The site on the ribosomal processing cysteine protease Prp from Bacillota posed a problem of mixed chemistry. Along a helix, a loop and a strand, leucine, proline and valine lay among acidic and basic side chains, so a binder had to cover nonpolar surface without stranding polar groups. The binder was a 115-residue nanobody, numbered sequentially like the target rather than by an antibody scheme.

Target: MIHVRVKRAGGMISRVTVSGHAGSAPKGEDLICSAVSALVQTFYFSLQRLLQLDVNADVRDGYLAVSIPAEIQAETEAKVALLANSMLVGLEEIDRSYPGFLKVSEE

Starting nanobody: QVQLQESGGGLVQAGGSLRLSCAVSGIIFSYYNMYWYRQAPGKQRELVAIISSIDIIVYADSAKGRFTISRDNTKNTVYLQMDNLKPEDTAVYYCNAKRLTLDYWGQGTQVTVSS

Co-folded model of the target and the binder:
């Protein structure tokens, strides 16, 4: 089971954590873990490279966490929200197509 | 207000059949992945079957070949047809609806299989 946890501050996503895949995954789960990781990493790199935000990532085997800085300009907040929602759309489509591999929750 | 209401449980002899239903209100049902879980006394709750919002189906090993999950989006209802029931299928059966972070549970319905 791959877990994606979403933390919000003031209605905005402040942290995204992916866990539950630690090197010896069941057959098929490592492909889903790679797809989830690609979505979350794309979100992270888009914030960093497209929006020039100072974002922090913690990457370990079976674990990925992305933290978004507090206090960003309102116009940039709208763009962050769009990128976050794009990531969530991708996660929902994975969950619909491959039920039983992914759990998304608020923390 | 979201409500999930299971029905169709009861007492049945081994080898018999039951059809469970779960009627759902307060959500746009067609958007949700639907789950059946069960919990026997003194055991952890375990997955029985999944039907996704796009009709992708997964069965636990204990259910394969004997149970059939289905859904009717016009009636906002998910079903579990249980055939060739065994005493080890005795449990409370729970309906669950999930969409991303949204996660709703029914109250459960008792299924008792006598030998």
């Amino acid at each position: 089971m791959i877990h994606v946890r979403v933390k919000r501050a003031g209605g905005m996503i402040s942290r995204v954590t992916v866990s539950g895949h630690a090197g010896s995954a069941p057959k098929g789960e490592d492909l889903i873990c790679s797809a989830v990781s690609a979505l979350v990493q794309t979100f992270y790199f888009s914030l960093q490279r497209l929006l020039q935000l100072d974002v922090n990532a913690d990457v370990r085997d079976g674990y990925l966490a992305v933290s978004i800085p507090a206090e960003i300009q309102a116009e940039t907040e709208a763009k962050v929200a769009l990128l976050a929602n794009s990531m969530l759309v991708g996660l929902e489509e994975i969950d619909r197509s491959y039920p039983g591999f992914l759990k998304v929750s608020e923390e | 207000q979201v409500q999930l209401q299971e029905s169709g449980g009861g007492l049945v002899q081994a080898g018999g059949s039951l059809r469970l239903s779960c009627a759902v209100s307060g959500i746009i049902f067609s958007y949700y992945n639907m789950y059946w879980y069960r919990q026997a006394p003194g055991k952890q709750r375990e997955l029985v079957a999944i039907i996704s919002s796009i009709d992708i189906i997964v069965y636990a090993d204990s259910a394969k070949g004997r149970f059939t999950i289905s859904r009717d989006n016009t009636k906002n209802t998910v079903y579990l047809q249980m055939d060739n029931l065994k005493p080890e299928d005795t449990a409370v059966y729970y309906c669950n609806a999930k969409r991303l972070t949204l996660d709703y549970w029914g109250q459960g319905t008792q299924v008792t299989v006598s030998s």

All structures and binding effects here came from computation, not experiment.

At the start, the binder's N33 in CDR1 hydrogen-bonded to target D95, CDR2 lay against target R96 and P99, and CDR3 reached from target E92 to the V104–E106 strand. Each variant was built on the working design, the best so far, and compared with it.

## Variant 1

Incorporating S52N/V58T was predicted to reduce affinity sharply. In CDR2, S52 had hydrogen-bonded to the backbone of target R96 while resting against R96 and P99, and V58 had grazed P99. The variant could not be placed reliably. Asparagine may have been too large for the serine's niche, though its effect was inseparable from the added polarity at 58.

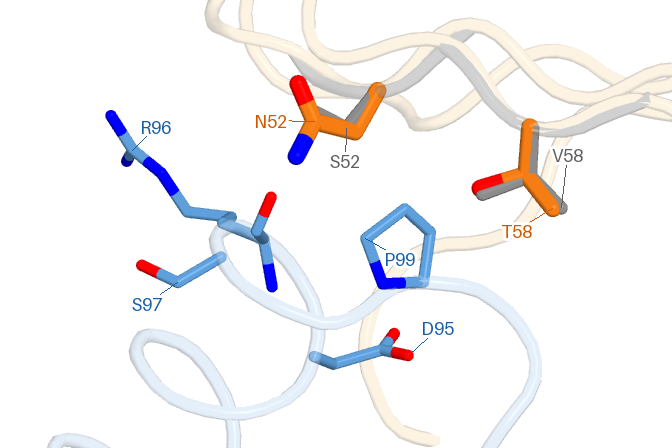
S52N/V58T laid onto the earlier pose near target D95, R96, S97 and P99, with old side chains gray, new ones orange and target residues blue. In every panel, a dashed line is a polar contact in that particular model; a bond that most other predictions lack is treated as absent in the text.

## Variant 2

N33S/I56L left the nanobody a much weaker predicted binder, with no dependable binding mode. N33 had hydrogen-bonded to both the side chain and backbone of target D95, a span that serine might not cover. Leucine kept position 56 nonpolar but moved the branch that had shaped its fit against target P99. Either could have been responsible.

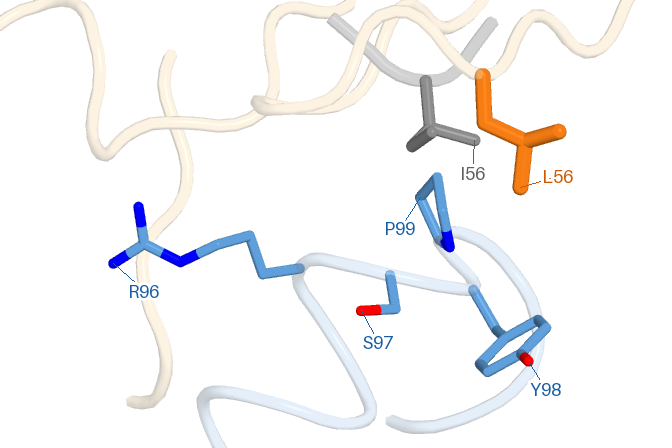
I56L beside target R96, S97, Y98 and P99.

## Variant 3

For S52R, the computed binding call was greatly weakened, and the placement became uncertain. This lone mutation put a long, positive side chain where a small one had nestled between target R96 and P99. Crowding and repulsion from R96 were both plausible causes.

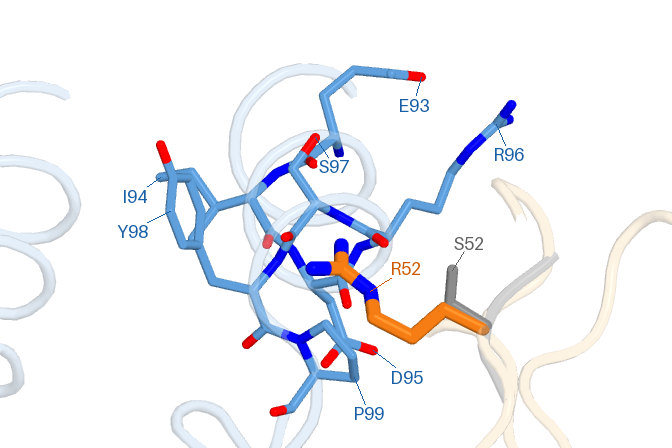
S52R laid onto the earlier pose, against the target stretch from E93 to P99.

## Variant 4

Looking at I50F, the predicted verdict was strongly unfavorable. I50 in CDR2 had rested on target P99, and with phenylalanine no convincing complex emerged. Both side chains are hydrophobic, which suggested that size and shape mattered beside the proline ring.

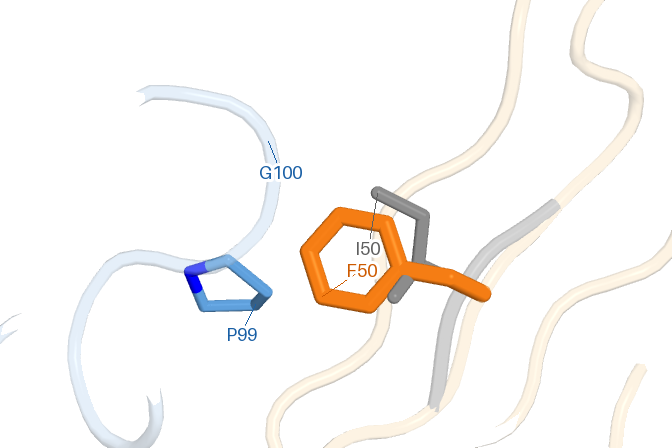
I50F laid onto the earlier pose beside target P99 and G100.

## Variant 5

Incorporating S52T/R99Y/L100I cut predicted affinity steeply and left the orientation unresolved. In CDR3, tyrosine removed the charge behind R99's salt bridge to target E92, and isoleucine reshaped the side chain lying on target E92 and V104. Threonine added a methyl group beside the hydrogen bond from position 52 to the target backbone. The cost could not be apportioned.

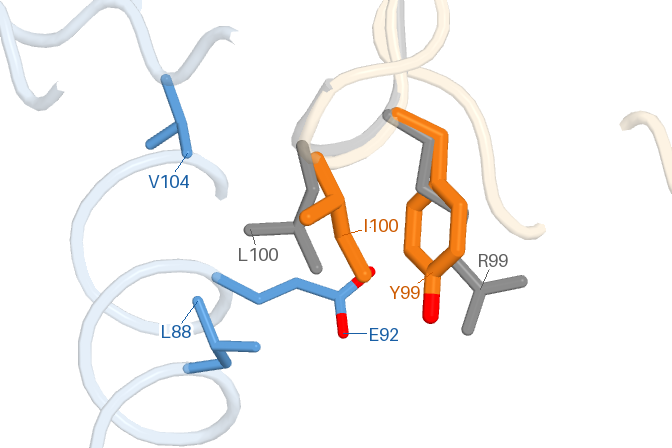
R99Y/L100I laid onto the earlier pose near target L88, E92 and V104.

## Variant 6

N33R/I54R made the nanobody a far weaker binder in the model, without a trustworthy pose. N33 had supplied hydrogen bonds to target D95, and I54 in CDR2 had leaned on target R96. Although acidic target residues were nearby, the arginines may have been too long to pair with them, or been repelled by R96.

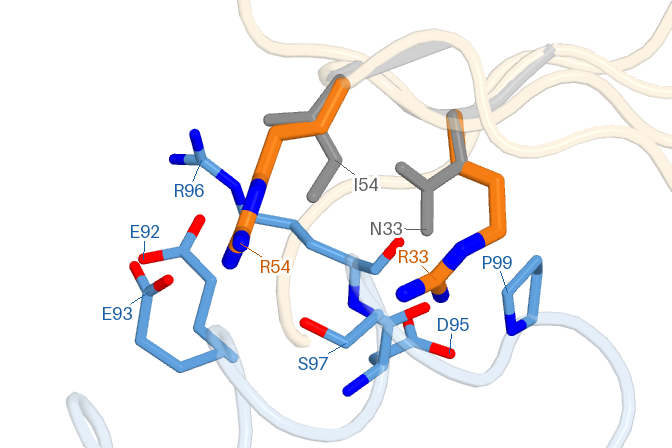
N33R/I54R laid onto the earlier pose near target E92, E93, D95 and R96.

## Variant 7

The predicted call on Y35R/I56T was much weaker binding, and no clear docking arrangement survived. Y35 in CDR1 had only brushed target D95, while I56 had covered target P99. Threonine offered the proline less hydrocarbon, and arginine introduced a charge that may have been awkward to accommodate, but neither was tested alone.

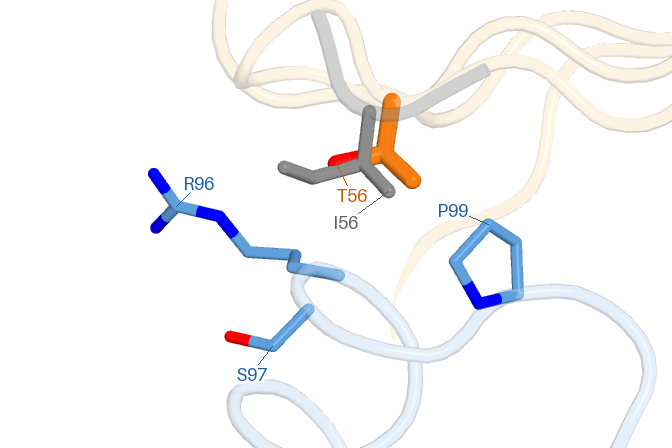
I56T beside target R96, S97 and P99.

## Variant 8

Looking at S53T, the computed verdict was heavily unfavorable. S53 in CDR2 had hydrogen-bonded to target R96, and threonine retained a hydroxyl, yet the variant had no reliable placement. The extra methyl may have disturbed the loop, but the contacts did not explain so large an effect.

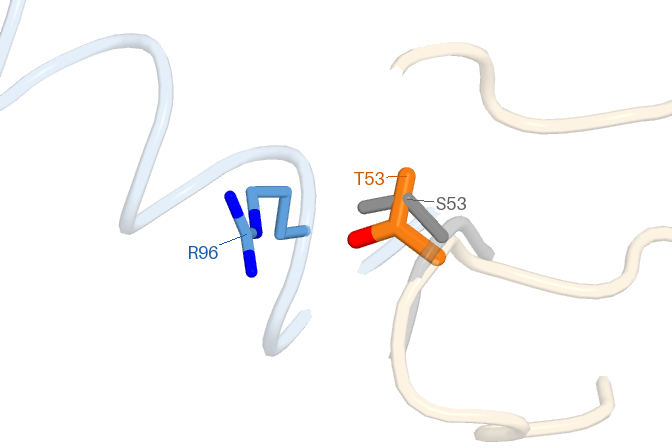
S53T laid onto the earlier pose beside target R96.

## Variant 9

Incorporating L100M was predicted to boost affinity. L100 had touched target E92 and V104, and methionine kept those contacts while also reaching target L88 and L91. Its longer, flexible, unbranched side chain apparently suited the hydrophobic patch between helix and strand. This variant became the working design.

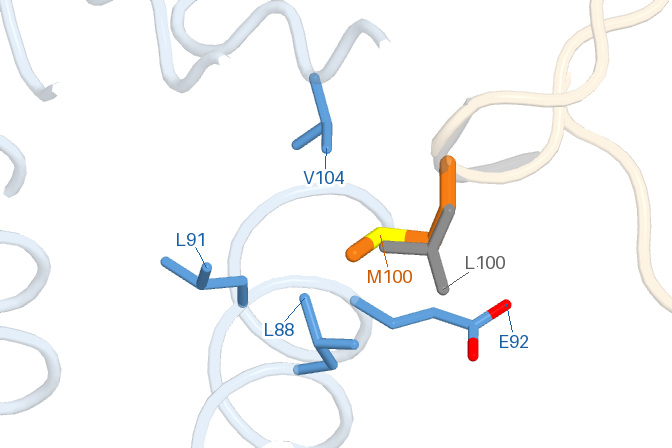
L100M among target L88, L91, E92 and V104.

## Variant 10

I54Q left the binder far weaker by prediction, with its position on the target in doubt. Isoleucine had lain against target R96, whose side chain has a hydrocarbon stem and a flat charged head. A flexible polar amide probably made a poorer cover for that surface.

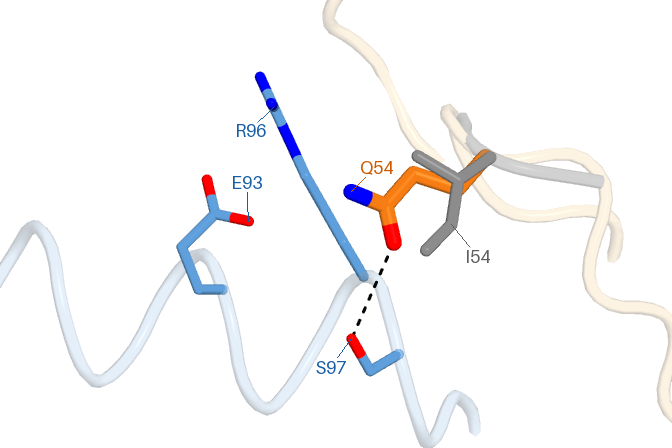
I54Q near target E93, R96 and S97.

## Variant 11

For S53D/I56Q, modelled binding was greatly weakened and no credible pose was found. In the working design, S53 only skimmed target R96, while I56 rested on target S97 and P99. Aspartate might have paired with the arginine, but any such benefit was outweighed, perhaps by the loss of nonpolar packing at 56.

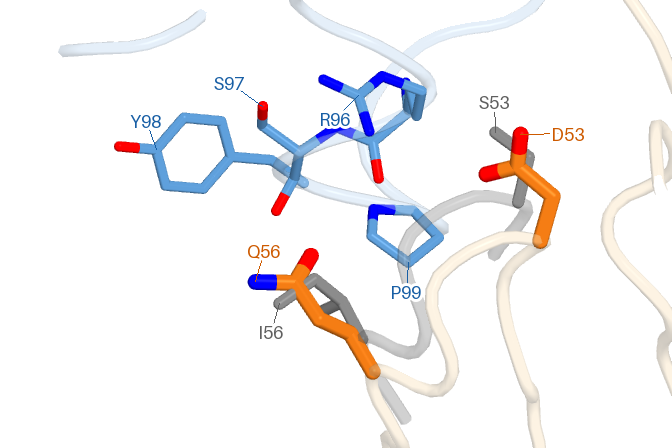
S53D/I56Q beside target R96, S97, Y98 and P99.

## Variant 12

Looking at I54Y/D55G/K98H, the predicted verdict was favorable. Y54 kept the packing on target R96 and added a hydrogen bond to target E93, as suits a ring tipped with a hydroxyl. In CDR3, K98 had made no lasting contact, whereas H98 lay against target K103 and hydrogen-bonded to the backbone of target V104. Position 55 had no persistent contact either way.

Elsewhere, the binder's Y31 backbone gained a hydrogen bond to target R96, N33 regained its bond to the target D95 backbone, and S53 settled against R96. M100 lost touch with target L91 and V104, and T101 with V104. No mutation could be credited alone, and all three were carried forward.

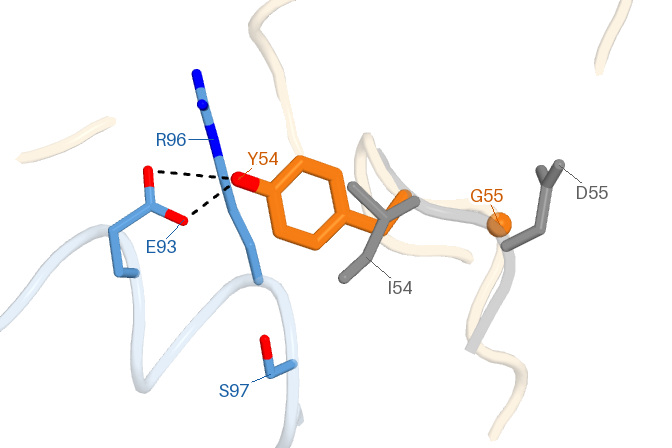
I54Y/D55G near target E93, R96 and S97.

## Variant 13

Incorporating S52G was predicted to lower affinity severely. Without the serine side chain, the hydrogen bond to the target R96 backbone and the packing on R96 disappeared, leaving a glancing contact with target P99. The binder's Y31 and H98 also lost their hydrogen bonds, and V58 came off P99. M100 and T101 recovered their lost packing, but not enough to compensate. With the larger replacements also faring badly, serine appeared to combine the size and hydroxyl this niche needed.

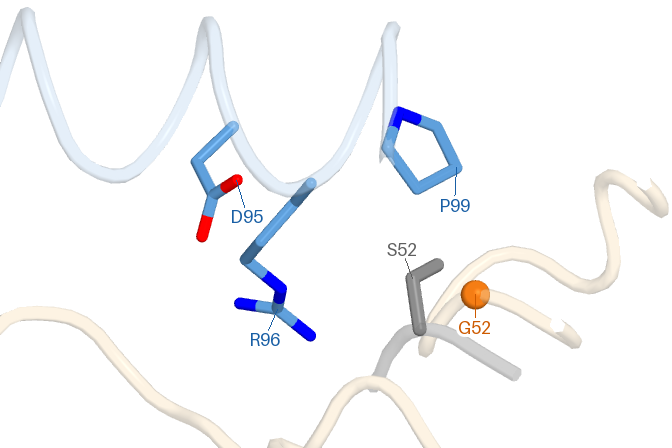
S52G near target D95, R96 and P99.

## Variant 14

Y31D/H98N left the nanobody a stronger predicted binder. D31 in CDR1 kept the backbone hydrogen bond to target R96, and its negative charge may have complemented that arginine, though no salt bridge appeared. N98 gave up histidine's bond to the target V104 backbone and only brushed target D95 and K103.

Meanwhile, R99 gained packing on target E92, and M100 returned to target L91 and V104 while leaving V89. T101 lost a contact with target V6 and a hydrogen bond to target E106. The gain may have come from CDR3 reseating, but the mutations were not separated. Both entered the working design.

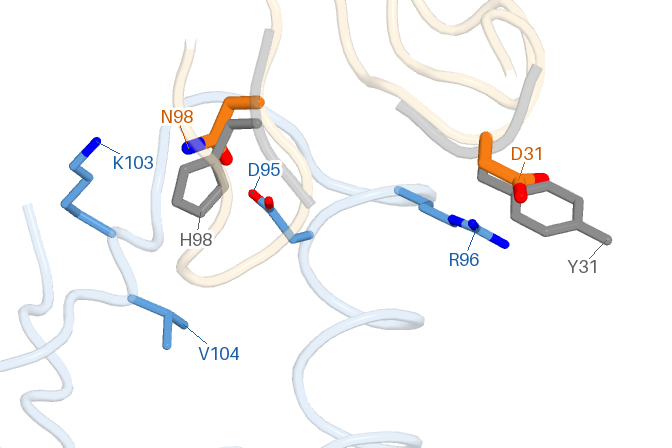
Y31D/H98N near target D95, R96, K103 and V104.

## Variant 15

The computed call on Y35N/Y54F/V58E was far weaker binding, with no settled pose. Phenylalanine lacked the hydroxyl that had linked Y54 to target E93, and glutamate put a charge where V58 had packed on target P99. Y35 had scarcely met target D95, though its ring may have supported the binder's own fold. Any of these could have contributed.

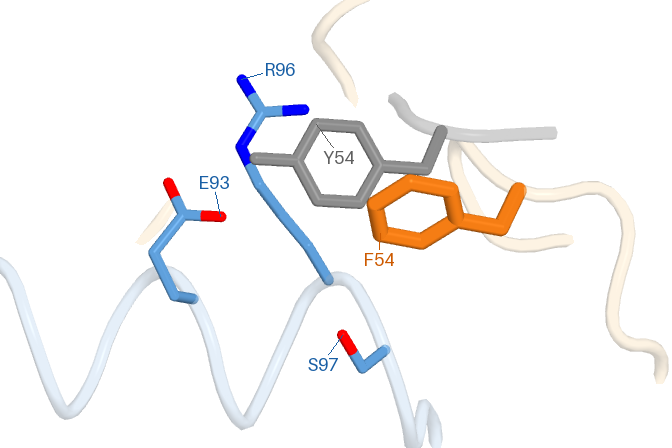
Y54F near target E93, R96 and S97.

## Variant 16

Looking at I50T/I56Y/M100I, the predicted verdict was deeply unfavorable, and the complex could not be modelled with assurance. Both isoleucines had flanked target P99, and one became smaller and polar, the other bulky and aromatic. Isoleucine at 100 probably lacked methionine's reach toward target L88 and L91. Their separate effects remained unknown.

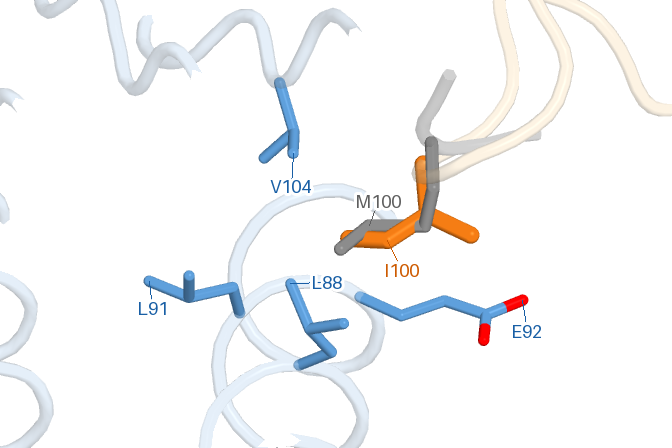
M100I among target L88, L91, E92 and V104.

## What the predictions favored

The best design was variant 14, carrying Y31D/I54Y/D55G/K98N/L100M relative to the start. It had a confidently modelled interface and far better predicted binding than the starting nanobody.

Final nanobody: QVQLQESGGGLVQAGGSLRLSCAVSGIIFSDYNMYWYRQAPGKQRELVAIISSYGIIVYADSAKGRFTISRDNTKNTVYLQMDNLKPEDTAVYYCNANRMTLDYWGQGTQVTVSS

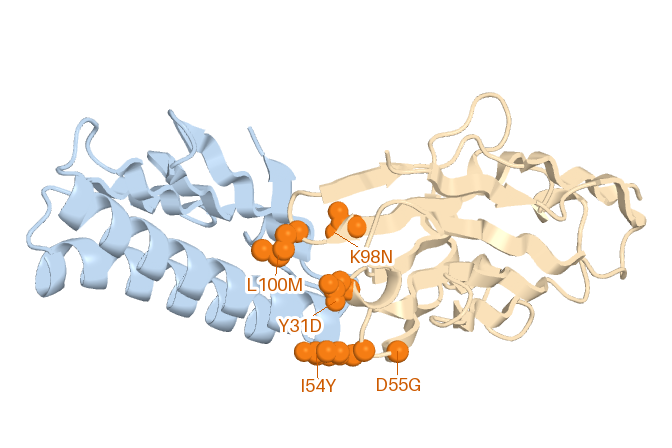
The final complex, with the target pale blue, the binder pale orange and side chains that differ from the start as orange spheres.

Around target D95 and R96, the predictions favored compact hydrogen-bonding residues: N33, S52 and S53, joined by the backbone of D31. Position 54 suited a side chain with nonpolar surface to lay on R96, and tyrosine also reached target E93. Target P99 was best served by the aliphatic I50, I56 and V58, although the last two were only changed in combination.

In CDR3, the clearest isolated gain came from a long, flexible hydrophobe, M100, spanning target L88, L91, E92 and V104. The binder's T101 lay along target V104–E106, and salt bridges joined binder R99 to target E92 and binder D103 to target K103. R99 also sat near the like charge of target R96, a possible remaining cost.

The predictions argued against resizing S52, adding a branch at 53, placing an aromatic ring at 50 or putting glutamine at 54. Less directly, they discouraged new arginines around target D95 and R96, and polar replacements against target P99.